A minibinder against ferredoxin–NADP reductase from Oenococcus oeni

The starting design is a 93-residue minibinder that lays its second strand alongside a strand of the target, Oenococcus oeni ferredoxin–NADP reductase, and rests its first helix on the adjoining surface. All structures and binding effects described here are computed, not measured.

Target sequence: MDNEIFDIAIIGAGPAGLFAQFYAGLRELKTALIEATPRIGGQITALYPEKTILDVAGFLGISGRDLVNELKLQTDLVDSKTFLNSEVTNLKKIASHFEIEINHHASFLAKSVIIASGNGSFSPRKIDVPGSSEAEQSGMLTYLLPGLSEVADKDFAVVGGGNTAVDYAVELIDHDCHVSLIHRRDNFRAMESSVTKLKNSRRTNFLTPMKITGLSPKKEKLEIELQSVPDGAVKRVSVDRLIGGFGFTASSRTINQWEEFPEQFNQGFLTNEAQMTSIAGIFAIGDASIYPGKSDLIATAFGEAPTAINQAVNYFDPDRGGPQHSTSLNKKEVFKHDRIKSRYNS

Starting binder sequence: MEVVIRVEIREDGKKKEYYYFVDSLKELRLILELLLELLEWENPEEVEIRVRADDPELAREILERLREILRELGFRNVRIEVRGNEITLRAER

Structure prediction before any mutation:
Amino acid sequence: MDNEIFDIAIIGAGPAGLFAQFYAGLRELKTALIEATPRIGGQITALYPEKTILDVAGFLGISGRDLVNELKLQTDLVDSKTFLNSEVTNLKKIASHFEIEINHHASFLAKSVIIASGNGSFSPRKIDVPGSSEAEQSGMLTYLLPGLSEVADKDFAVVGGGNTAVDYAVELIDHDCHVSLIHRRDNFRAMESSVTKLKNSRRTNFLTPMKITGLSPKKEKLEIELQSVPDGAVKRVSVDRLIGGFGFTASSRTINQWEEFPEQFNQGFLTNEAQMTSIAGIFAIGDASIYPGKSDLIATAFGEAPTAINQAVNYFDPDRGGPQHSTSLNKKEVFKHDRIKSRYNS
Amino acid sequence: MEVVIRVEIREDGKKKEYYYFVDSLKELRLILELLLELLEWENPEEVEIRVRADDPELAREILERLREILRELGFRNVRIEVRGNEITLRAER
């Protein structure tokens, strides 16, 4: 690690970063994939692992967890180096290279950098009422959906008024749960079709306009104290689990303290059509990037990753040949891989 | 404290390397559980794990937990080499 110079350092191991790592491996590039958390998958794994994603090309619906698993399977075809629990605490230019500092003390060099998500840390907006710490410690208050294989007929409460809370409630009723949806207003800031689905379901109980004023974990159930917003009337309900759906914040750490800090707009790095930032040799893809007409979709990030990789090569080694078509690879070698064969023979 | 755990998996002529940087005992316990999860997912026939830790008591705790993880996953012939503050485990099944 001390004397290693990478072709590309990829910061963030969400779907965009994982696909960039694989594609760079197809180009036989030496890369470091760097993830601040101890787990790959980024925002999908941290926030919505069980949520079905409908708009990833090539899949008729896929959970966030399964999407990350498919991306990991691709890396079996290439060499890879992944640095986990590794926060990039500084980025600086040294001669023709970039020095990437990890956790304030370790460092290595790369010829180019791809920013594939910020620091990758996400913290939920938490409920702070009497009893909330105890409820969380007991496991009865969480901020992510549980595994959905054994939840039928359980009573859930979901609190929040945006897409996060409404999406959680929809997933739960689709798995035969009963859901009390708690919000301090009667209207929700969420996709109309999702709200309508909840209103039409016999499994949904709207507790609005109400706010949570206390939580009391009991032996098998969580008691929720509610207060009506208009008149202050108190109501108590008992559920198996409460899920907080207030959304998440990125745990900003040190990215804005980097010596090489590219220009931003709305917390995204401005890029051109090559995915290059305001700093030559530094690229951004996925949710880290912003440009006119950008859509914040996984499908868009998957197109951005090959562009950024190929343009990084053009930056540090312009005499290198252009990318090979993937259909030029040995198809027999691809199908000989045990995991690929197992998937196609099941 | 500073602990670096390197996991090397070789399969079908390809090499996958995972590095974990660990700054606290609380993190260490979490990361060792996640390492079990990683190895279950990768399902390798052979693995090399290198641990660099400058506290001998901590190094022994990590080694003991790693042997338990490898045994749980069905590895039988775990070879251990100690060189300075670095411990290397090699296992296959």
């Amino acid at each position: 690690m001390d004397n290693e110079i990478f072709d590309i350092a990829i910061i963030g191991a969400g779907p965009a970063g994982l696909f960039a790592q694989f594609y760079a491996g197809l180009r036989e590039l030496k890369t470091a994939l760097i993830e601040a958390t101890p787990r790959i998958g980024g925002q999908i794994t941290a926030l919505y692992p069980e949520k079905t994603i409908l708009d990833v090309a090539g899949f008729l619906g896929i959970s966030g967890r399964d999407l990350v698993n498919e991306l990991k399977l691709q890396t079996d075809l290439v060499d890879s180096k992944t640095f986990l629990n590794s926060e990039v605490t500084n980025l600086k230019k040294i001669a023709s290279h970039f020095e990437i500092e990890i956790n304030h003390h370790a460092s290595f060099l790369a010829k180019s950098v791809i920013i594939a998500s910020g620091n990758g840390s996400f913290s939920p907006r938490k409920i702070d009422v009497p009893g909330s710490s105890e409820a969380e410690q007991s496991g009865m208050l969480t901020y992510l959906l549980p595994g959905l294989s054994e939840v039928a007929d359980k009573d859930f409460a979901v609190v929040g008024g945006g897409n996060t809370a409404v999406d959680y409630a929809v997933e739960l009723i689709d798995h035969d749960c009963h859901v009390s949806l708690i919000h301090r207003r009667d209207n929700f800031r969420a996709m109309e079709s999702s709200v309508t689905k909840l209103k039409n379901s016999r499994r949904t109980n709207f507790l609005t306009p109400m706010k949570i004023t206390g939580l009391s974990p009991k032996k098998e159930k969580l008691e929720i104290e509610l207060q009506s917003v208009p008149d202050g009337a108190v109501k108590r309900v008992s559920v198996d689990r409460l899920i907080g759906g207030f959304g998440f914040t990125a745990s900003s750490r040190t990215i804005n303290q980097w010596e090489e800090f590219p220009e931003q707009f709305n917390q995204g790095f401005l890029t051109n059509e090559a995915q290059m930032t305001s700093i030559a040799g530094i690229f951004a893809i996925g949710d880290a990037s912003i440009y006119p007409g950008k859509s914040d979709l996984i499908a868009t990030a998957f197109g951005e990753a090959p562009t950024a990789i190929n343009q990084a090569v053009n930056y540090f080694d312009p005499d290198r040949g252009g990318p090979q078509h993937s259909t030029s690879l040995n198809k027999k070698e691809v199908f000989k891989h045990d995991r690929i064969k197992s998937r196609y023979n099941s | 404290m500073e602990v670096v755990i390197r996991v090397e998996i070789r399969e079908d002529g390809k090499k996958k390397e995972y590095y974990y940087f660990v700054d606290s005992l609380k993190e260490l316990r979490l990361i060792l559980e996640l390492l079990l999860e990683l190895l279950e997912w990768e399902n390798p026939e052979e693995v090399e794990i290198r641990v660099r830790a400058d506290d001998p008591e901590l190094a022994r705790e990590i080694l003991e937990r790693l042997r338990e993880i490898l045994r749980e996953l069905g590895f039988r012939n775990v070879r251990i080499e100690v060189r300075g503050n670095e411990i290397t485990l090699r296992a296959e099944r």

Binder K15, E17 and Y19 pair through backbone hydrogen bonds with target S80, T82 and L84. Along the same strand, binder K14 lies against target L77 and V78, K16 forms a salt bridge with target D76, and F21 meets target M1, I102 and A106. From the binder's helix, L34 covers target P38 and R39, E37 pairs with that arginine, and W41 reaches target N69 and K72. This design is the first reference, meaning the best design so far, on which each trial is built.

1. The G13H+K14L+K16S+F21S variant is predicted to bind far more weakly than the reference, and is discarded. Of the replaced binder residues, G13 only grazes target D79, but K14 and F21 supply packing, and K16 bonds to target T75 and D76. The variant has no reliable pose, so its contacts cannot be read. Shortening K16 and F21 to serine plausibly strips support from the paired strand, although no single change can be blamed.

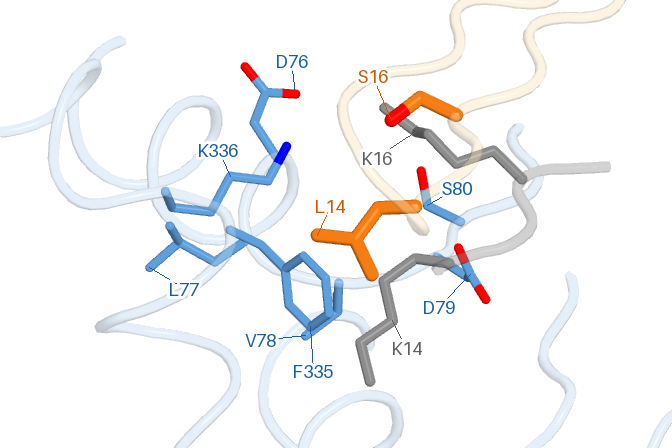
K14L and K16S near target D76, L77 and V78, with old side chains gray, new ones orange and target residues blue. Each close-up shows one of several predicted models, with close polar atoms joined by dashes; the text follows the consensus of the predictions, so the two can differ.

2. E2Y+K14R+W41L+E42Q is probably neutral for predicted binding, and the reference stands. Binder Y2 gains a hydrogen bond to target H105, and R14 bonds to the backbone of target L77 and E333, though close to the positive K336 and R339. Meanwhile, binder L41 and Q42 keep little of their predecessors' contact, and K16 loses target T75. Gains and losses may cancel.

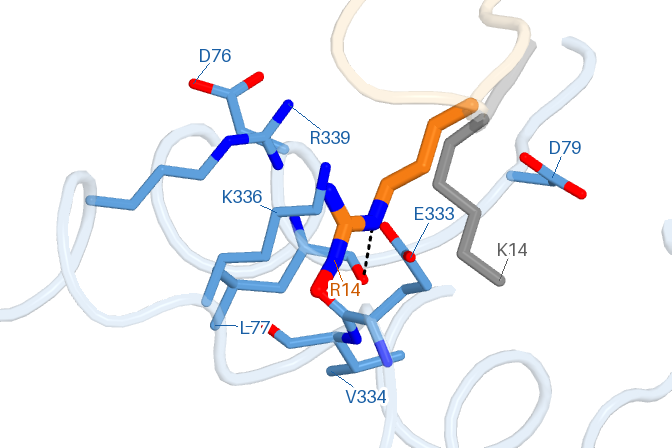
K14R near target L77, E333, K336 and R339, with the old binder superposed on the new pose.

3. For L25P+K26E+R29E+E33Q+R65E, computed affinity rises slightly, and the variant becomes the reference. Binder position 65 lies in the second helix and the rest in the first, and none holds a steady target contact before or after. Elsewhere, binder W41 gains a hydrogen bond to target N69. A more negative charge or a subtly shifted helix could contribute, but contacts at the changed sites do not explain the gain.

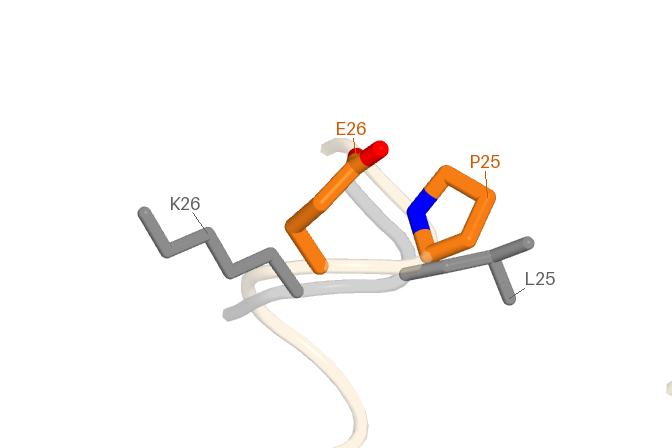
K26E and L25P, with no target residue near enough to draw.

4. According to the prediction, Q33E binds no differently from the reference, and it is not retained. Neither the amide nor the restored carboxylate at this helix position keeps contact with the target. Binder F21 adds a backbone hydrogen bond with target L84, while binder E11 approaches the similarly charged target D338.

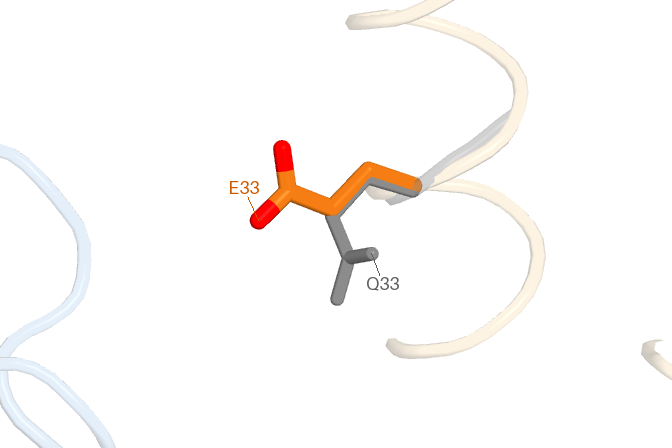
Q33E, with the old binder superposed on the new pose and no target residue within drawing range.

5. The F21I variant is modelled to bind about as strongly as the reference, which is kept. The binder's ring, which in the reference lies against target F83, gives way to a branched side chain without that contact. The backbone hydrogen bond to target N85 survives, suggesting that this strand position does not require an aromatic residue.

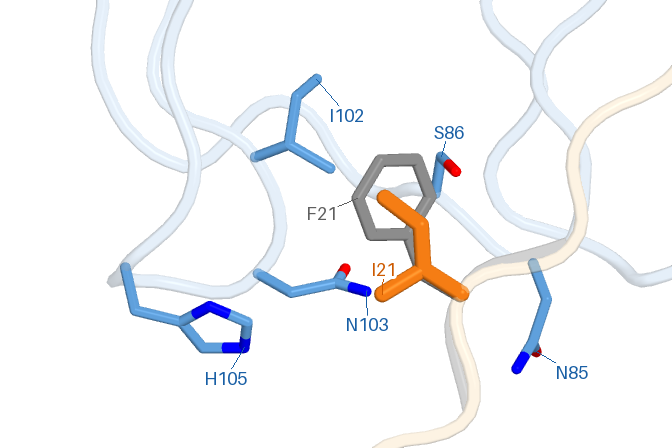
F21I near target N85, I102 and H105, with the old binder superposed on the new pose.

6. E17S is probably a neutral change in the model and is set aside. Like glutamate, serine at this strand position pairs with the backbone of target S80 and T82 and touches target K81. The position appears to work mainly through its main chain, which would explain why length and charge can both be given up.

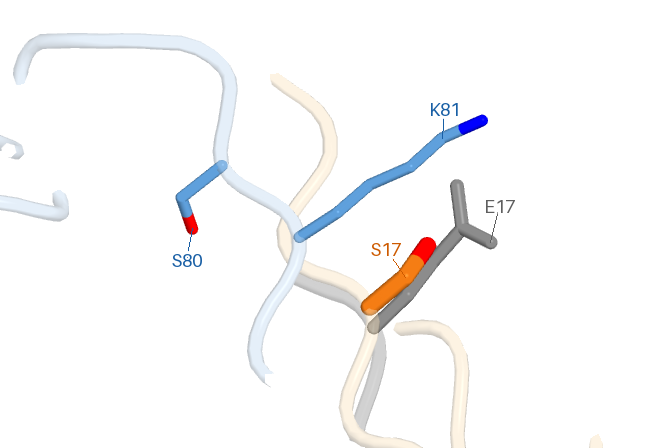
E17S beside target S80 and K81.

7. With E11Y, predicted affinity rises, and the change enters the reference. The glutamate, on the binder's first strand, has no lasting target contact, whereas tyrosine rests on target D76 and hydrogen-bonds to target R339. An uncharged ring with a polar tip seems suited to this patch of mixed charge, and removing an acid near target D76 and D338 may also help. Binder K16 and F21 gain hydrogen bonds to the target backbone, although binder E42 loses a salt bridge with target K72.

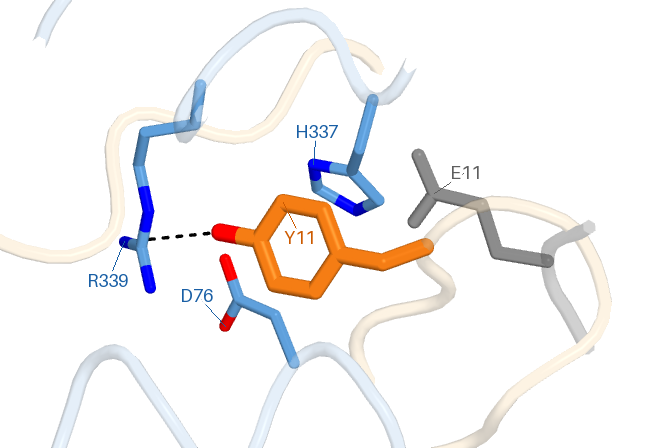
E11Y among target D76, H337 and R339.

8. The prediction for Y11K+E29R+Q33E is binding much like that of the reference, so none of these changes is kept. Binder K11 trades the tyrosine's contacts for a salt bridge with target D76, near the positive target R343. On the helix, E33 forms a salt bridge with target R241, while binder R29 brings a like charge close to it. Lysine may be an adequate substitute, or the helix changes may mask a loss.

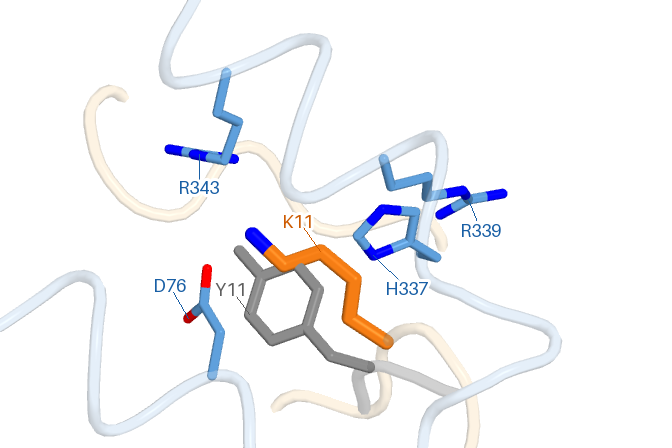
Y11K among target D76, H337, R339 and R343.

9. Q33E alone, now with Y11 present, is expected to bind about as strongly as the reference and is not adopted. Position 33 has no stable partner in either form. Binder S24 and E26 pick up target L144 and Y168 respectively, while binder E2, F21 and L34 each lose some packing, with no evident net effect.

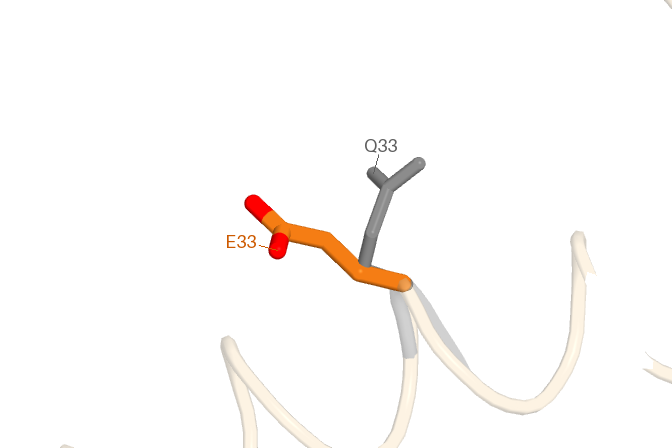
Q33E, with the old binder overlaid on the new pose and no target residue close enough to show.

10. D12N+Q33E probably leaves modelled binding unchanged, and the reference remains. In the binder's loop, D12 only brushes target E333 and H337, whereas N12 lies against E333 and hydrogen-bonds to its backbone, as an amide donor can. Binder E33 forms a salt bridge with target R241. Such polar pairs may gain little over their interactions with water.

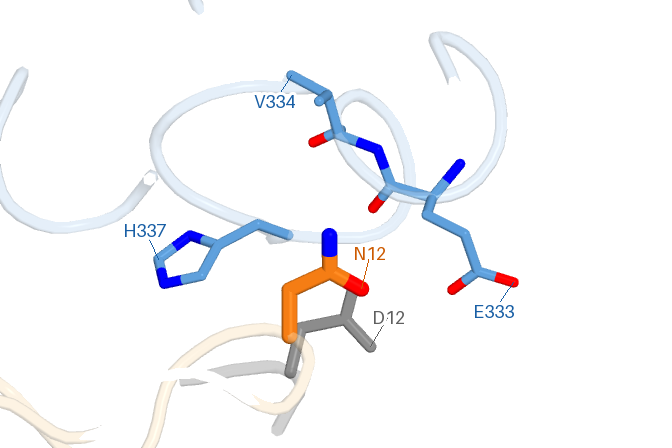
D12N beside target E333, V334 and H337.

11. For D12N+Y20F+Q33E+L34M, computed affinity stays level, and the variant is dropped. Binder N12 again bonds to the backbone of target E333, but binder E33 only skims target G147 and R241. Binder F20 covers target L84 as tyrosine does, and M34 takes over leucine's contacts with target P38 and R39. Both sites seem to tolerate a similar nonpolar side chain.

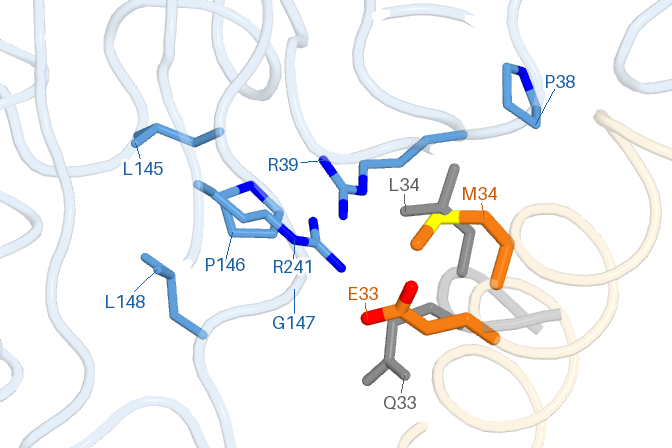
L34M and Q33E near target P38, R39, G147 and R241.

12. According to the model, D23T binds no differently from the reference, and aspartate stays. This binder loop residue gives up its hydrogen bond to target H105, and threonine makes only marginal contact with target N85 and N103. That bond therefore appears dispensable.

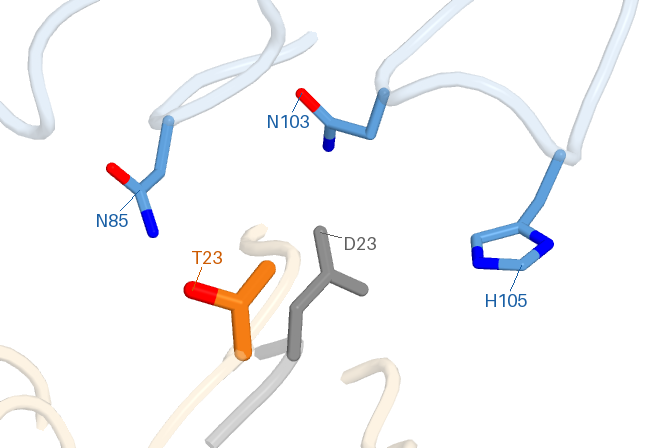
D23T near target N85, N103 and H105.

13. The Y20F+E29R+Q33E variant is predicted to bind slightly more strongly than the reference, and replaces it. Binder F20 stays on target L84, while two previously unengaged helix positions find partners. R29 hydrogen-bonds to the backbone of target S138 and lies against target G139, and E33 pairs with target R241, perhaps offsetting the like charge of R29. Binder E37 also gains a hydrogen bond to the backbone of target L148. Each change has appeared in a neutral trial, so the small gain can be assigned only to the combination.

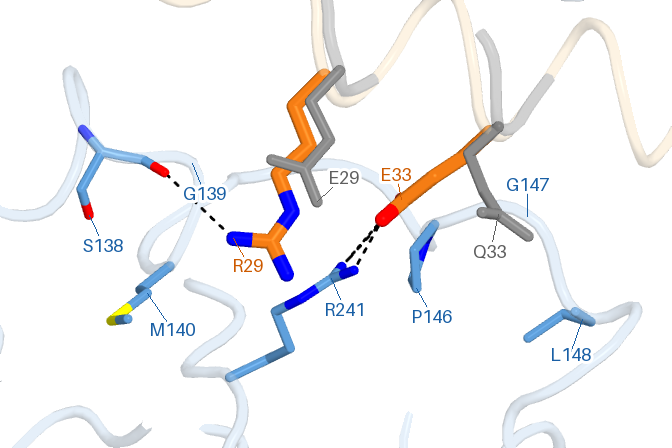
Q33E and E29R near target S138, G139 and R241.

14. L36S is probably neutral for predicted affinity and is not carried forward. Leucine at this binder helix position only grazes target S149 and E150, and serine just reaches S149, so there seems to be little packing to lose.

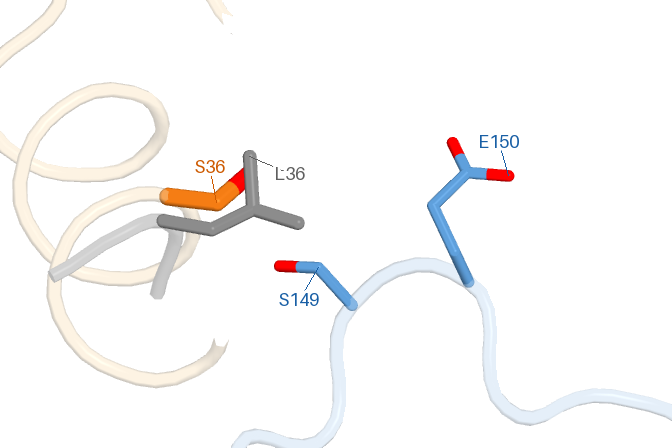
L36S beside target S149 and E150.

The best design overall is that of trial 13, which differs from the start by E11Y+Y20F+L25P+K26E+R65E, positions 29 and 33 having returned to their original residues. It is predicted to bind far better than the starting design, with a confidently modelled interface.

Final binder sequence: MEVVIRVEIRYDGKKKEYYFFVDSPEELRLILELLLELLEWENPEEVEIRVRADDPELAREILEELREILRELGFRNVRIEVRGNEITLRAER

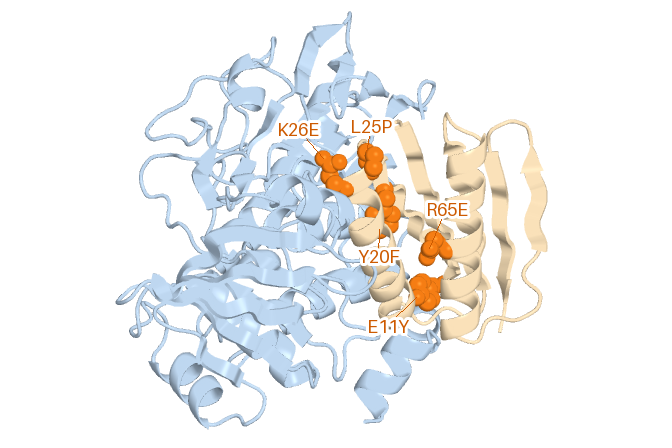
The final complex, with the target pale blue, the binder pale orange and side chains that differ from the start as orange spheres.

The predictions favor a binder whose residues 15 to 21 pair along target S80 to N85. Binder position 17 accepts a small side chain, position 20 takes either tyrosine or phenylalanine over target L84, and position 21 takes phenylalanine or isoleucine. Long, basic side chains at binder positions 14 and 16 reach target T75 to V78. The clearest single gain comes from tyrosine in place of glutamate at binder position 11, against target D76 and near R339.

On the binder's helix, the favored design places nonpolar I31 and L34 by target P38, acidic E37 against target R39, and W41 on target N69 to L73. Binder R29 and E33, near target S138 and R241, accompany F20 in a slight further gain. The predictions argue against returning to an acid at position 11 and, most strongly, against altering positions 13 and 14 while cutting 16 and 21 down to serine. They give little reason to expect a benefit from an extra peripheral hydrogen bond or salt bridge alone.